Researcher: The target is Tropinone reductase I, from Pentapetalae, and the binder is a nanobody. What makes this site awkward is its mixture. One helix offers acids, a lysine and small polar residues side by side, a second helix offers a greasy patch, and a strand between them exposes mostly backbone. A binder has to match charges, fill the greasy patch and meet the strand, all at once. These are the sequences, numbered sequentially along each chain.

Target: MAEAKINLGDRWSLKGLTALVTGGSRGIGHAIVEELARSGAVVHTCSRSQRDLHERLLEWESKGLKVTGSVCDLISRDEREKLMETVSSAFDGKLNILVSLAPY

Starting nanobody: QVQLQESGGGLVQAGGSLRLSCAASGSISRILRMGWYRQAPGKQRELVAAINSGGRTNYANSVKGRFTISRDNAANTVYLQMNSLKPEDTAVYYCNVDILTRFGIINNYWGQGTQVTVSS

Structure prediction before any mutation:
Amino acid sequence: MAEAKINLGDRWSLKGLTALVTGGSRGIGHAIVEELARSGAVVHTCSRSQRDLHERLLEWESKGLKVTGSVCDLISRDEREKLMETVSSAFDGKLNILVSLAPY
Amino acid sequence: QVQLQESGGGLVQAGGSLRLSCAASGSISRILRMGWYRQAPGKQRELVAAINSGGRTNYANSVKGRFTISRDNAANTVYLQMNSLKPEDTAVYYCNVDILTRFGIINNYWGQGTQVTVSS
């Protein structure tokens, strides 16, 4: 099930919160990653394309946004499970916000 | 650019113990997670144990109370102490690590595997 939280309310603070946005390298996912990170969240995202992911991560770094990413084919159950293990480790077991977008 | 060196496998009788080691070397920036997976013949690879950079651990239910994972951050090394071994623990054990690059990408690496055989 895809659930998108495109509008997170006002722009005050998500500081201290963690988020995973699947498919954040382009389109609506890209916008959601930026909005969450601009609001102070620490965001992890994923893409099937290492090139797209790297380009987005460079862009977000240049804007001062705290974003990390990993390559993940969301059709693969094994890769989805690995993604969740990576996210759990990176966020020390605390994931506050999950935005699951369709992979296309 | 990242190499994983596993050691400590072998043949042991049921009830015995083994300690696995995995050292990461090469172009290593920040290790977020180190862990062990295992695969028995004809079965899917499964998580055995993992430990993150802050020391938080996660274990498969089948090994809780018998296996202990630990890491030496200065040596970039993870250990798996396996006690009270059972024939069902027979498998190839694989080291797996997540490394954060300076560009914000988290890359995943696998070791070559080390055989653990538990005889009854």

Modeller: Keep in mind that every structure and every verdict on binding here is computed; nothing has been measured. In the starting model, CDR3 covers the target's His54, Leu57 and Gly69, while CDR1 and CDR2 face the helix around Glu85 and Ser89.

Researcher: Take the strand first. Gly104 in CDR3 shares a backbone-to-backbone hydrogen bond with the target's Gly69. What does G104R do?

Modeller: Predicted binding is unchanged, so the starting design remains the running best. Arg104 keeps the backbone bond and lies against the target's Thr68. That extra contact seems to add little.

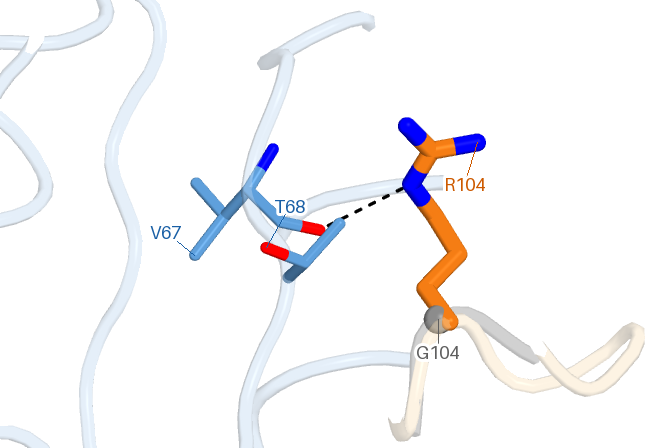
Close-up of G104R, with the old residue in gray, the new one in orange and the target's Val67 and Thr68 in blue. In every panel, a dashed line is a polar contact in that particular model; some don't hold up in repeat predictions, and the text doesn't count them.

Researcher: Two positions along, binder Ile106 nestles against the target's His44 and Thr86, and its backbone also bonds to Gly69. The next candidate is I106Y.

Modeller: Predicted binding is greatly reduced, and the substitution is dropped. The model doesn't settle on a placement for Tyr106, so its contacts can't be read. A likely reason is size: the aromatic ring is much bulkier than isoleucine.

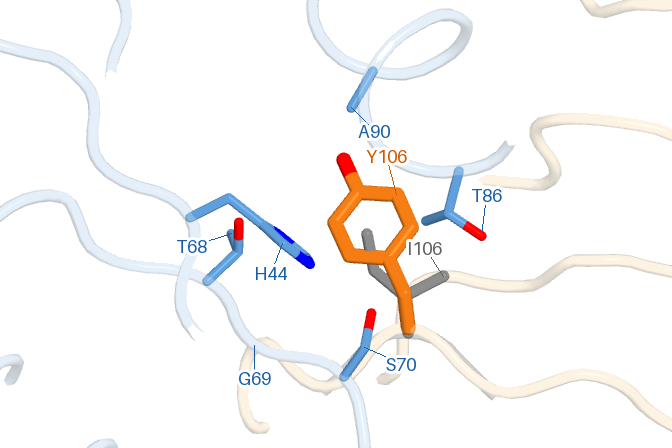
Close-up of I106Y beside the target's His44, Thr68, Gly69, Ser70, Thr86 and Ala90.

Researcher: What about L100M? Leu100, in CDR3, only grazes the target's Thr68.

Modeller: The modelled interaction is unchanged, and the running best stays put. Met100 rests more fully against Thr68, but one greasy side chain has replaced another at what looks like the margin of the interface.

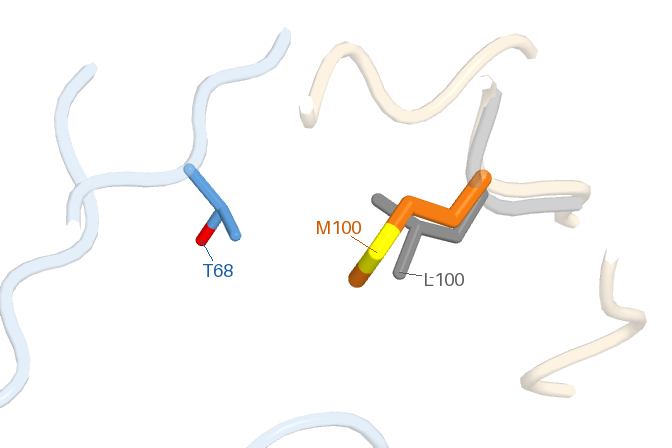
Close-up of L100M beside the target's Thr68.

Researcher: Now CDR1. Arg33 forms a salt bridge with the target's Glu85 and touches Ser89, yet it also sits near Lys82, another positive charge. The candidate is R33D.

Modeller: This substitution is predicted to diminish binding greatly, and it isn't kept. Asp33 has no reliable placement in the model. The probable trouble is charge: an acid can't pair with Glu85 as arginine does, and would be repelled by it.

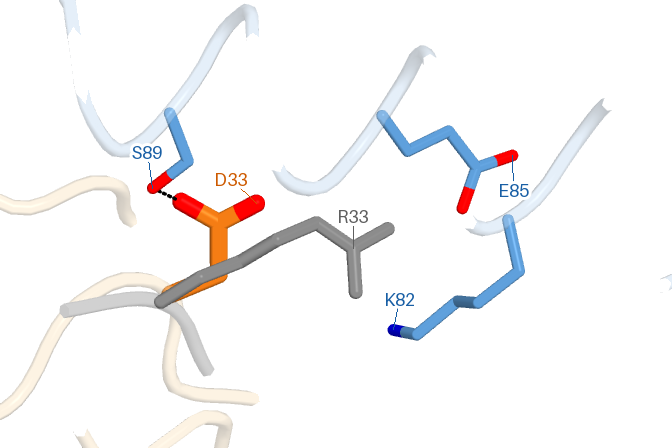
Close-up of R33D beside the target's Lys82, Glu85 and Ser89.

Researcher: Asp98 in CDR3 makes a salt bridge with the target's Lys82 and a hydrogen bond to Thr86. The candidate is D98Q.

Modeller: Predicted binding is reduced, so Asp98 stays. The position of Gln98 is uncertain. Glutamine is both uncharged and longer than aspartate, and this candidate alone can't say which difference matters.

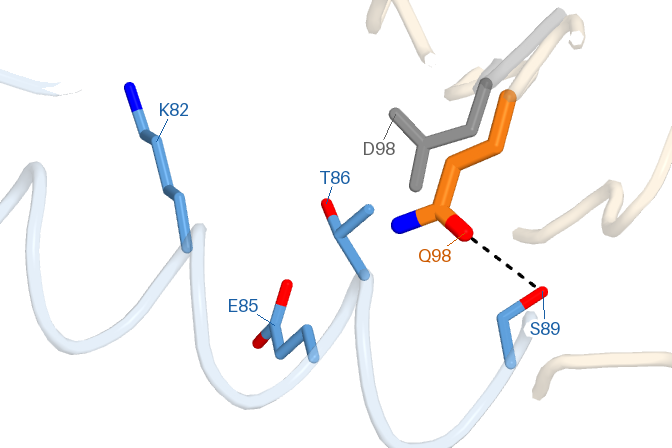
Close-up of D98Q beside the target's Lys82, Glu85, Thr86 and Ser89.

Researcher: Back to Ile106, against the target's His44 and Thr86. I106L keeps the side chain greasy and the same size.

Modeller: The modelled interaction gets weaker, though the drop is smaller than with tyrosine. The running best is unaltered. Leu106 isn't placed with confidence either. Since greasiness and size are matched, the shape of the side chain probably counts here.

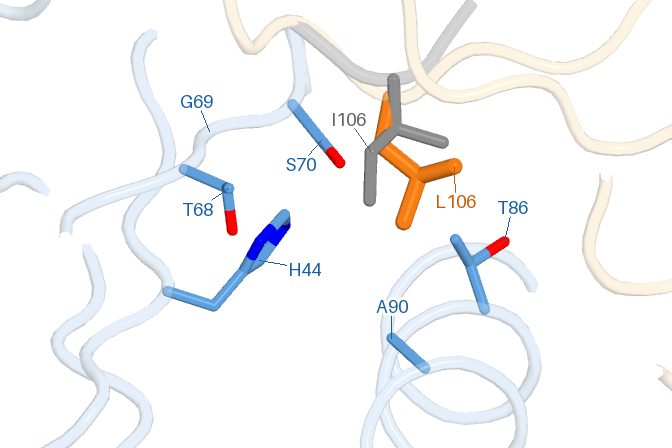
Close-up of I106L beside the target's His44, Thr68, Gly69, Ser70, Thr86 and Ala90.

Researcher: In CDR2, Asn52 touches the target's Ser89 and hydrogen-bonds to Asp92. The candidate is N52E.

Modeller: Predicted binding holds level, and Asn52 is retained. Glu52 gives up the bond to Asp92 but gains one to Ser89, while the binder's Asn108 comes to rest on Lys82. One polar contact appears to have been traded for another.

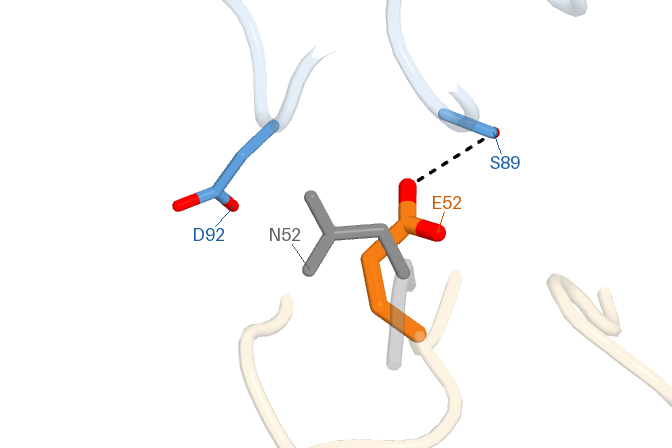
Close-up of N52E beside the target's Ser89 and Asp92.

Researcher: D98N returns to the residue that pairs with the target's Lys82 and bonds to Thr86. Asparagine removes the charge but keeps the size.

Modeller: This one leaves predicted binding unchanged, and the running best stands. The binder shifts on the target, and Asn98 makes only slight contact with Ser89 and Ala90. Arg33 exchanges its salt bridge with Glu85 for one with Asp92, and bonds to the backbone of Ser89. Those new contacts may compensate for the lost ones. Losing the charge therefore doesn't by itself explain the glutamine result; glutamine's extra length may contribute.

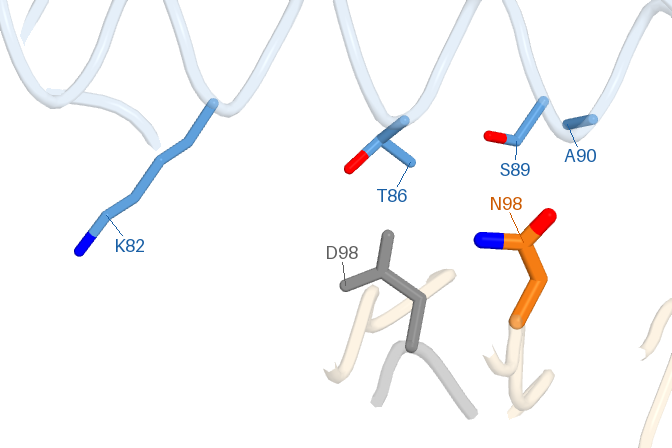
Close-up of D98N beside the target's Lys82, Thr86, Ser89 and Ala90.

Researcher: Gly104 again, with its backbone bond to the target's Gly69. The candidate is G104P.

Modeller: Predicted binding is greatly reduced, and glycine remains. The model gives Pro104 no dependable position. Proline stiffens the chain, which probably suits this spot poorly, because the contact here is made by backbone. Arginine, which leaves the chain more flexible, kept that bond.

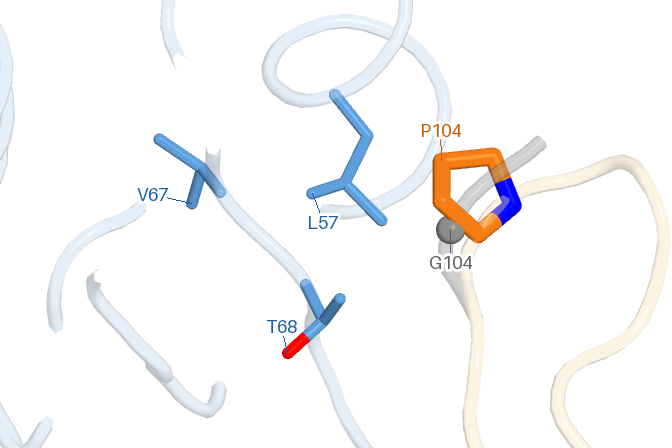
Close-up of G104P beside the target's Leu57, Val67 and Thr68.

Researcher: Phe103 covers the target's His54 and Leu58, part of the greasy patch. The candidate is F103Y.

Modeller: No change in predicted binding, and no change to the running best. Tyr103 covers the same two residues. It keeps the aromatic ring, and the added hydroxyl makes no listed contact.

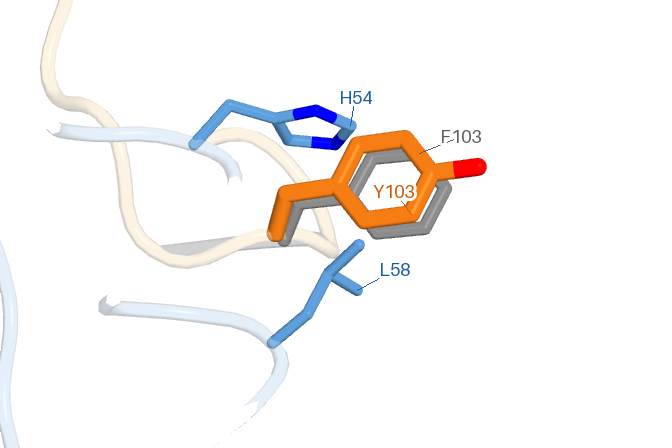
Close-up of F103Y beside the target's His54 and Leu58.

Researcher: In CDR1, Leu32 makes only light contact with the target's Ser89 and Ala90. The candidate is L32I.

Modeller: Predicted binding is greatly improved, so L32I is carried forward in the new running best. Ile32 now sits firmly against Ala90. Elsewhere, Tyr37 reaches Glu85, Asn52 bonds to the backbone of Ser89, and Asn108 rests on Lys82. Isoleucine is as greasy as leucine but differently branched, so a better fit against Ala90 is plausible. The contacts don't fully explain so large a gain.

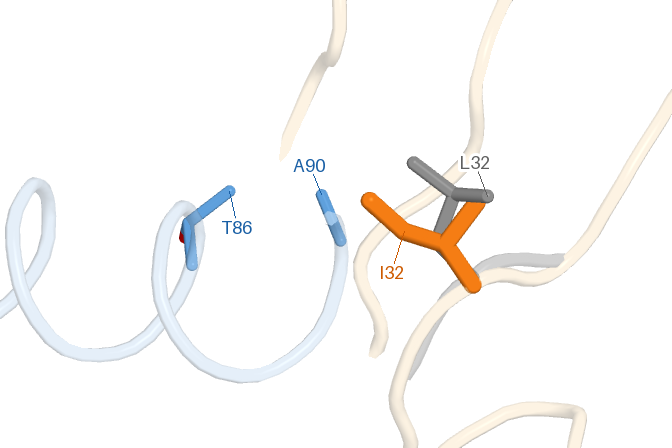
Close-up of L32I beside the target's Thr86 and Ala90.

Researcher: With Ile32 in place, Phe103 lies against the target's His54. The candidate is F103T.

Modeller: Predicted binding is unchanged, and Phe103 stays. Thr103 still touches His54. Phenylalanine, tyrosine and threonine all come out level, so an aromatic ring doesn't seem essential here.

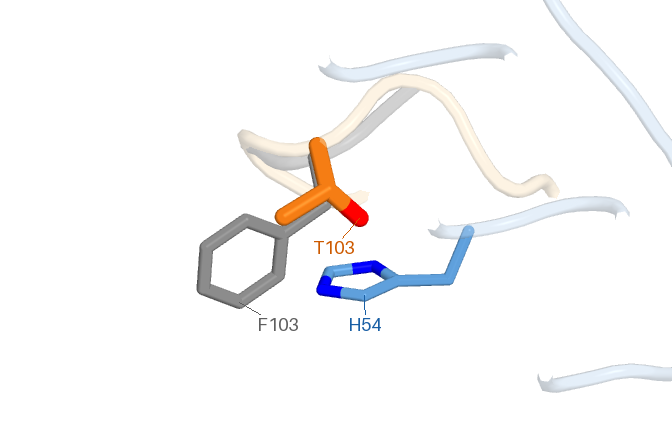
Close-up of F103T beside the target's His54.

Researcher: Arg33 now has a salt bridge with the target's Glu85 and a hydrogen bond to Ser89, and is still close to Lys82. The candidate is R33S.

Modeller: The substitution is predicted to boost binding, and it joins L32I in the running best. Ser33 hydrogen-bonds to both Glu85 and Ser89. In the framework, Gln44 now bonds to Arg77, and Arg45 reaches Asp78, while Tyr37 loses its contacts with Glu85. Serine gives up a salt bridge but also removes a positive charge from beside Lys82, which may be why it fares well. Unlike aspartate, it brings no negative charge towards Glu85.

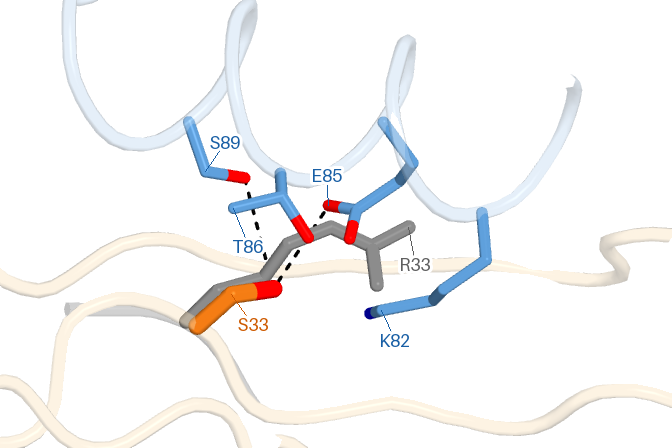
Close-up of R33S beside the target's Lys82, Glu85, Thr86 and Ser89.

Researcher: Leu100 still only brushes the target's Thr68. The candidate is L100I.

Modeller: Predicted binding stays where it was, as does the running best. Ile100 makes fuller contact with Thr68, just as methionine did, and again this appears to count for little.

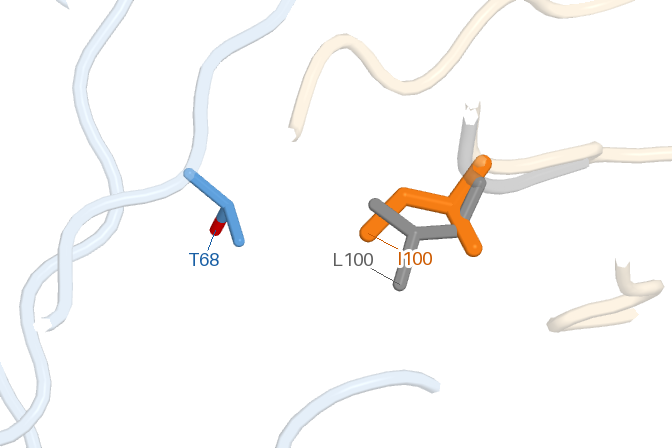
Close-up of L100I beside the target's Thr68.

Researcher: G104R deserves a second look now that the running best carries Ile32 and Ser33. Gly104 still has its backbone bond to the target's Gly69.

Modeller: The modelled interaction is unchanged, and the substitution isn't adopted. Arg104 keeps the backbone bond, touches Leu57 and Thr68, and this time forms a salt bridge with Glu61. Even an added charge pair brings no predicted gain, and the contacts don't show why.

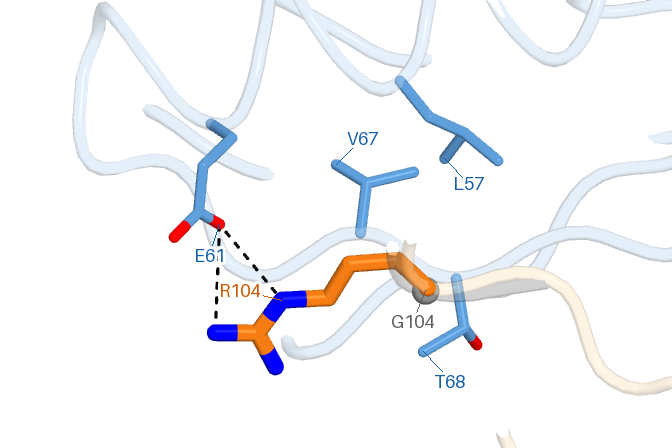
Close-up of G104R in the updated design, beside the target's Leu57, Glu61, Val67 and Thr68.

Researcher: And the opposite charge at the same glycine, G104D?

Modeller: Predicted binding is unchanged here too, so Gly104 remains. Asp104 preserves the bond to Gly69 and touches Thr68, but lies near Glu61, a like charge. With either charge giving a level result, the side chain here probably matters less than the backbone.

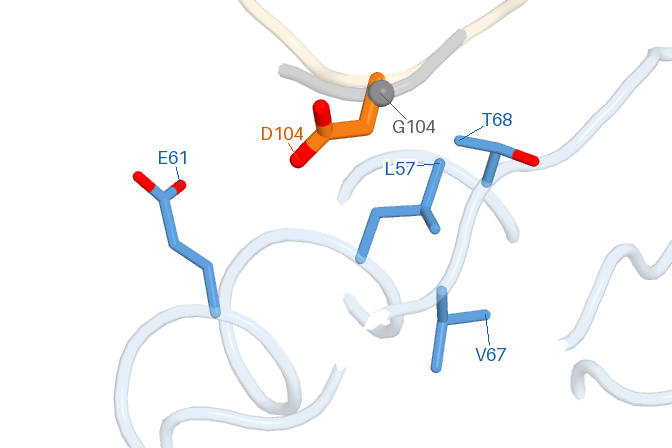
Close-up of G104D beside the target's Leu57, Glu61, Val67 and Thr68.

Researcher: Ile32 now rests on the target's Ser89 and Ala90. The candidate is I32V.

Modeller: It makes no difference to predicted binding, and Ile32 is kept. Val32 touches the same two residues. Valine is smaller but similarly branched, which fits the idea that this shape suits the spot.

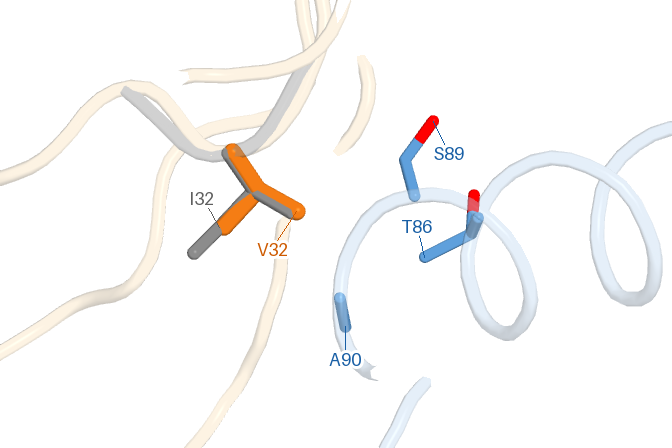
Close-up of I32V beside the target's Thr86, Ser89 and Ala90.

Researcher: Which design stands as the overall best?

Modeller: The one with L32I and R33S together. Its predicted binding is far stronger than the starting design's.

Final nanobody: QVQLQESGGGLVQAGGSLRLSCAASGSISRIISMGWYRQAPGKQRELVAAINSGGRTNYANSVKGRFTISRDNAANTVYLQMNSLKPEDTAVYYCNVDILTRFGIINNYWGQGTQVTVSS

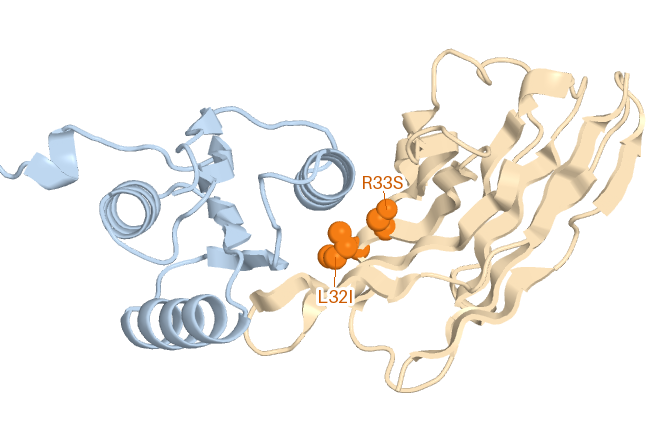
The whole final complex, with the target in pale blue, the binder in pale orange and the side chains that differ from the start as orange spheres.

Researcher: So what does this target want from a binder?

Modeller: The predictions favor a branched, greasy residue at position 32, isoleucine or valine, against the target's Ala90. At 33 they favor a small, neutral, polar side chain such as serine, able to bond to Glu85 and Ser89; an acid there is best avoided. Position 106 should stay isoleucine, since both leucine and tyrosine lower predicted binding.

At 98, aspartate pairs with Lys82. Asparagine is tolerated with a shifted pose, but glutamine is not. Position 104 needs a backbone free to meet Gly69: glycine, arginine and aspartate all serve, whereas proline should be avoided.

Positions 100 and 103 are forgiving, and 52 accepts glutamate in the starting design, so none of these looks like a promising place to seek large gains. Arg45 and Arg56 reach Asp78 and Asp92 in the final model, but no substitution tests them. The broader lesson is that extra contacts alone don't guarantee stronger predicted binding; fit and compatible charge seem to matter more.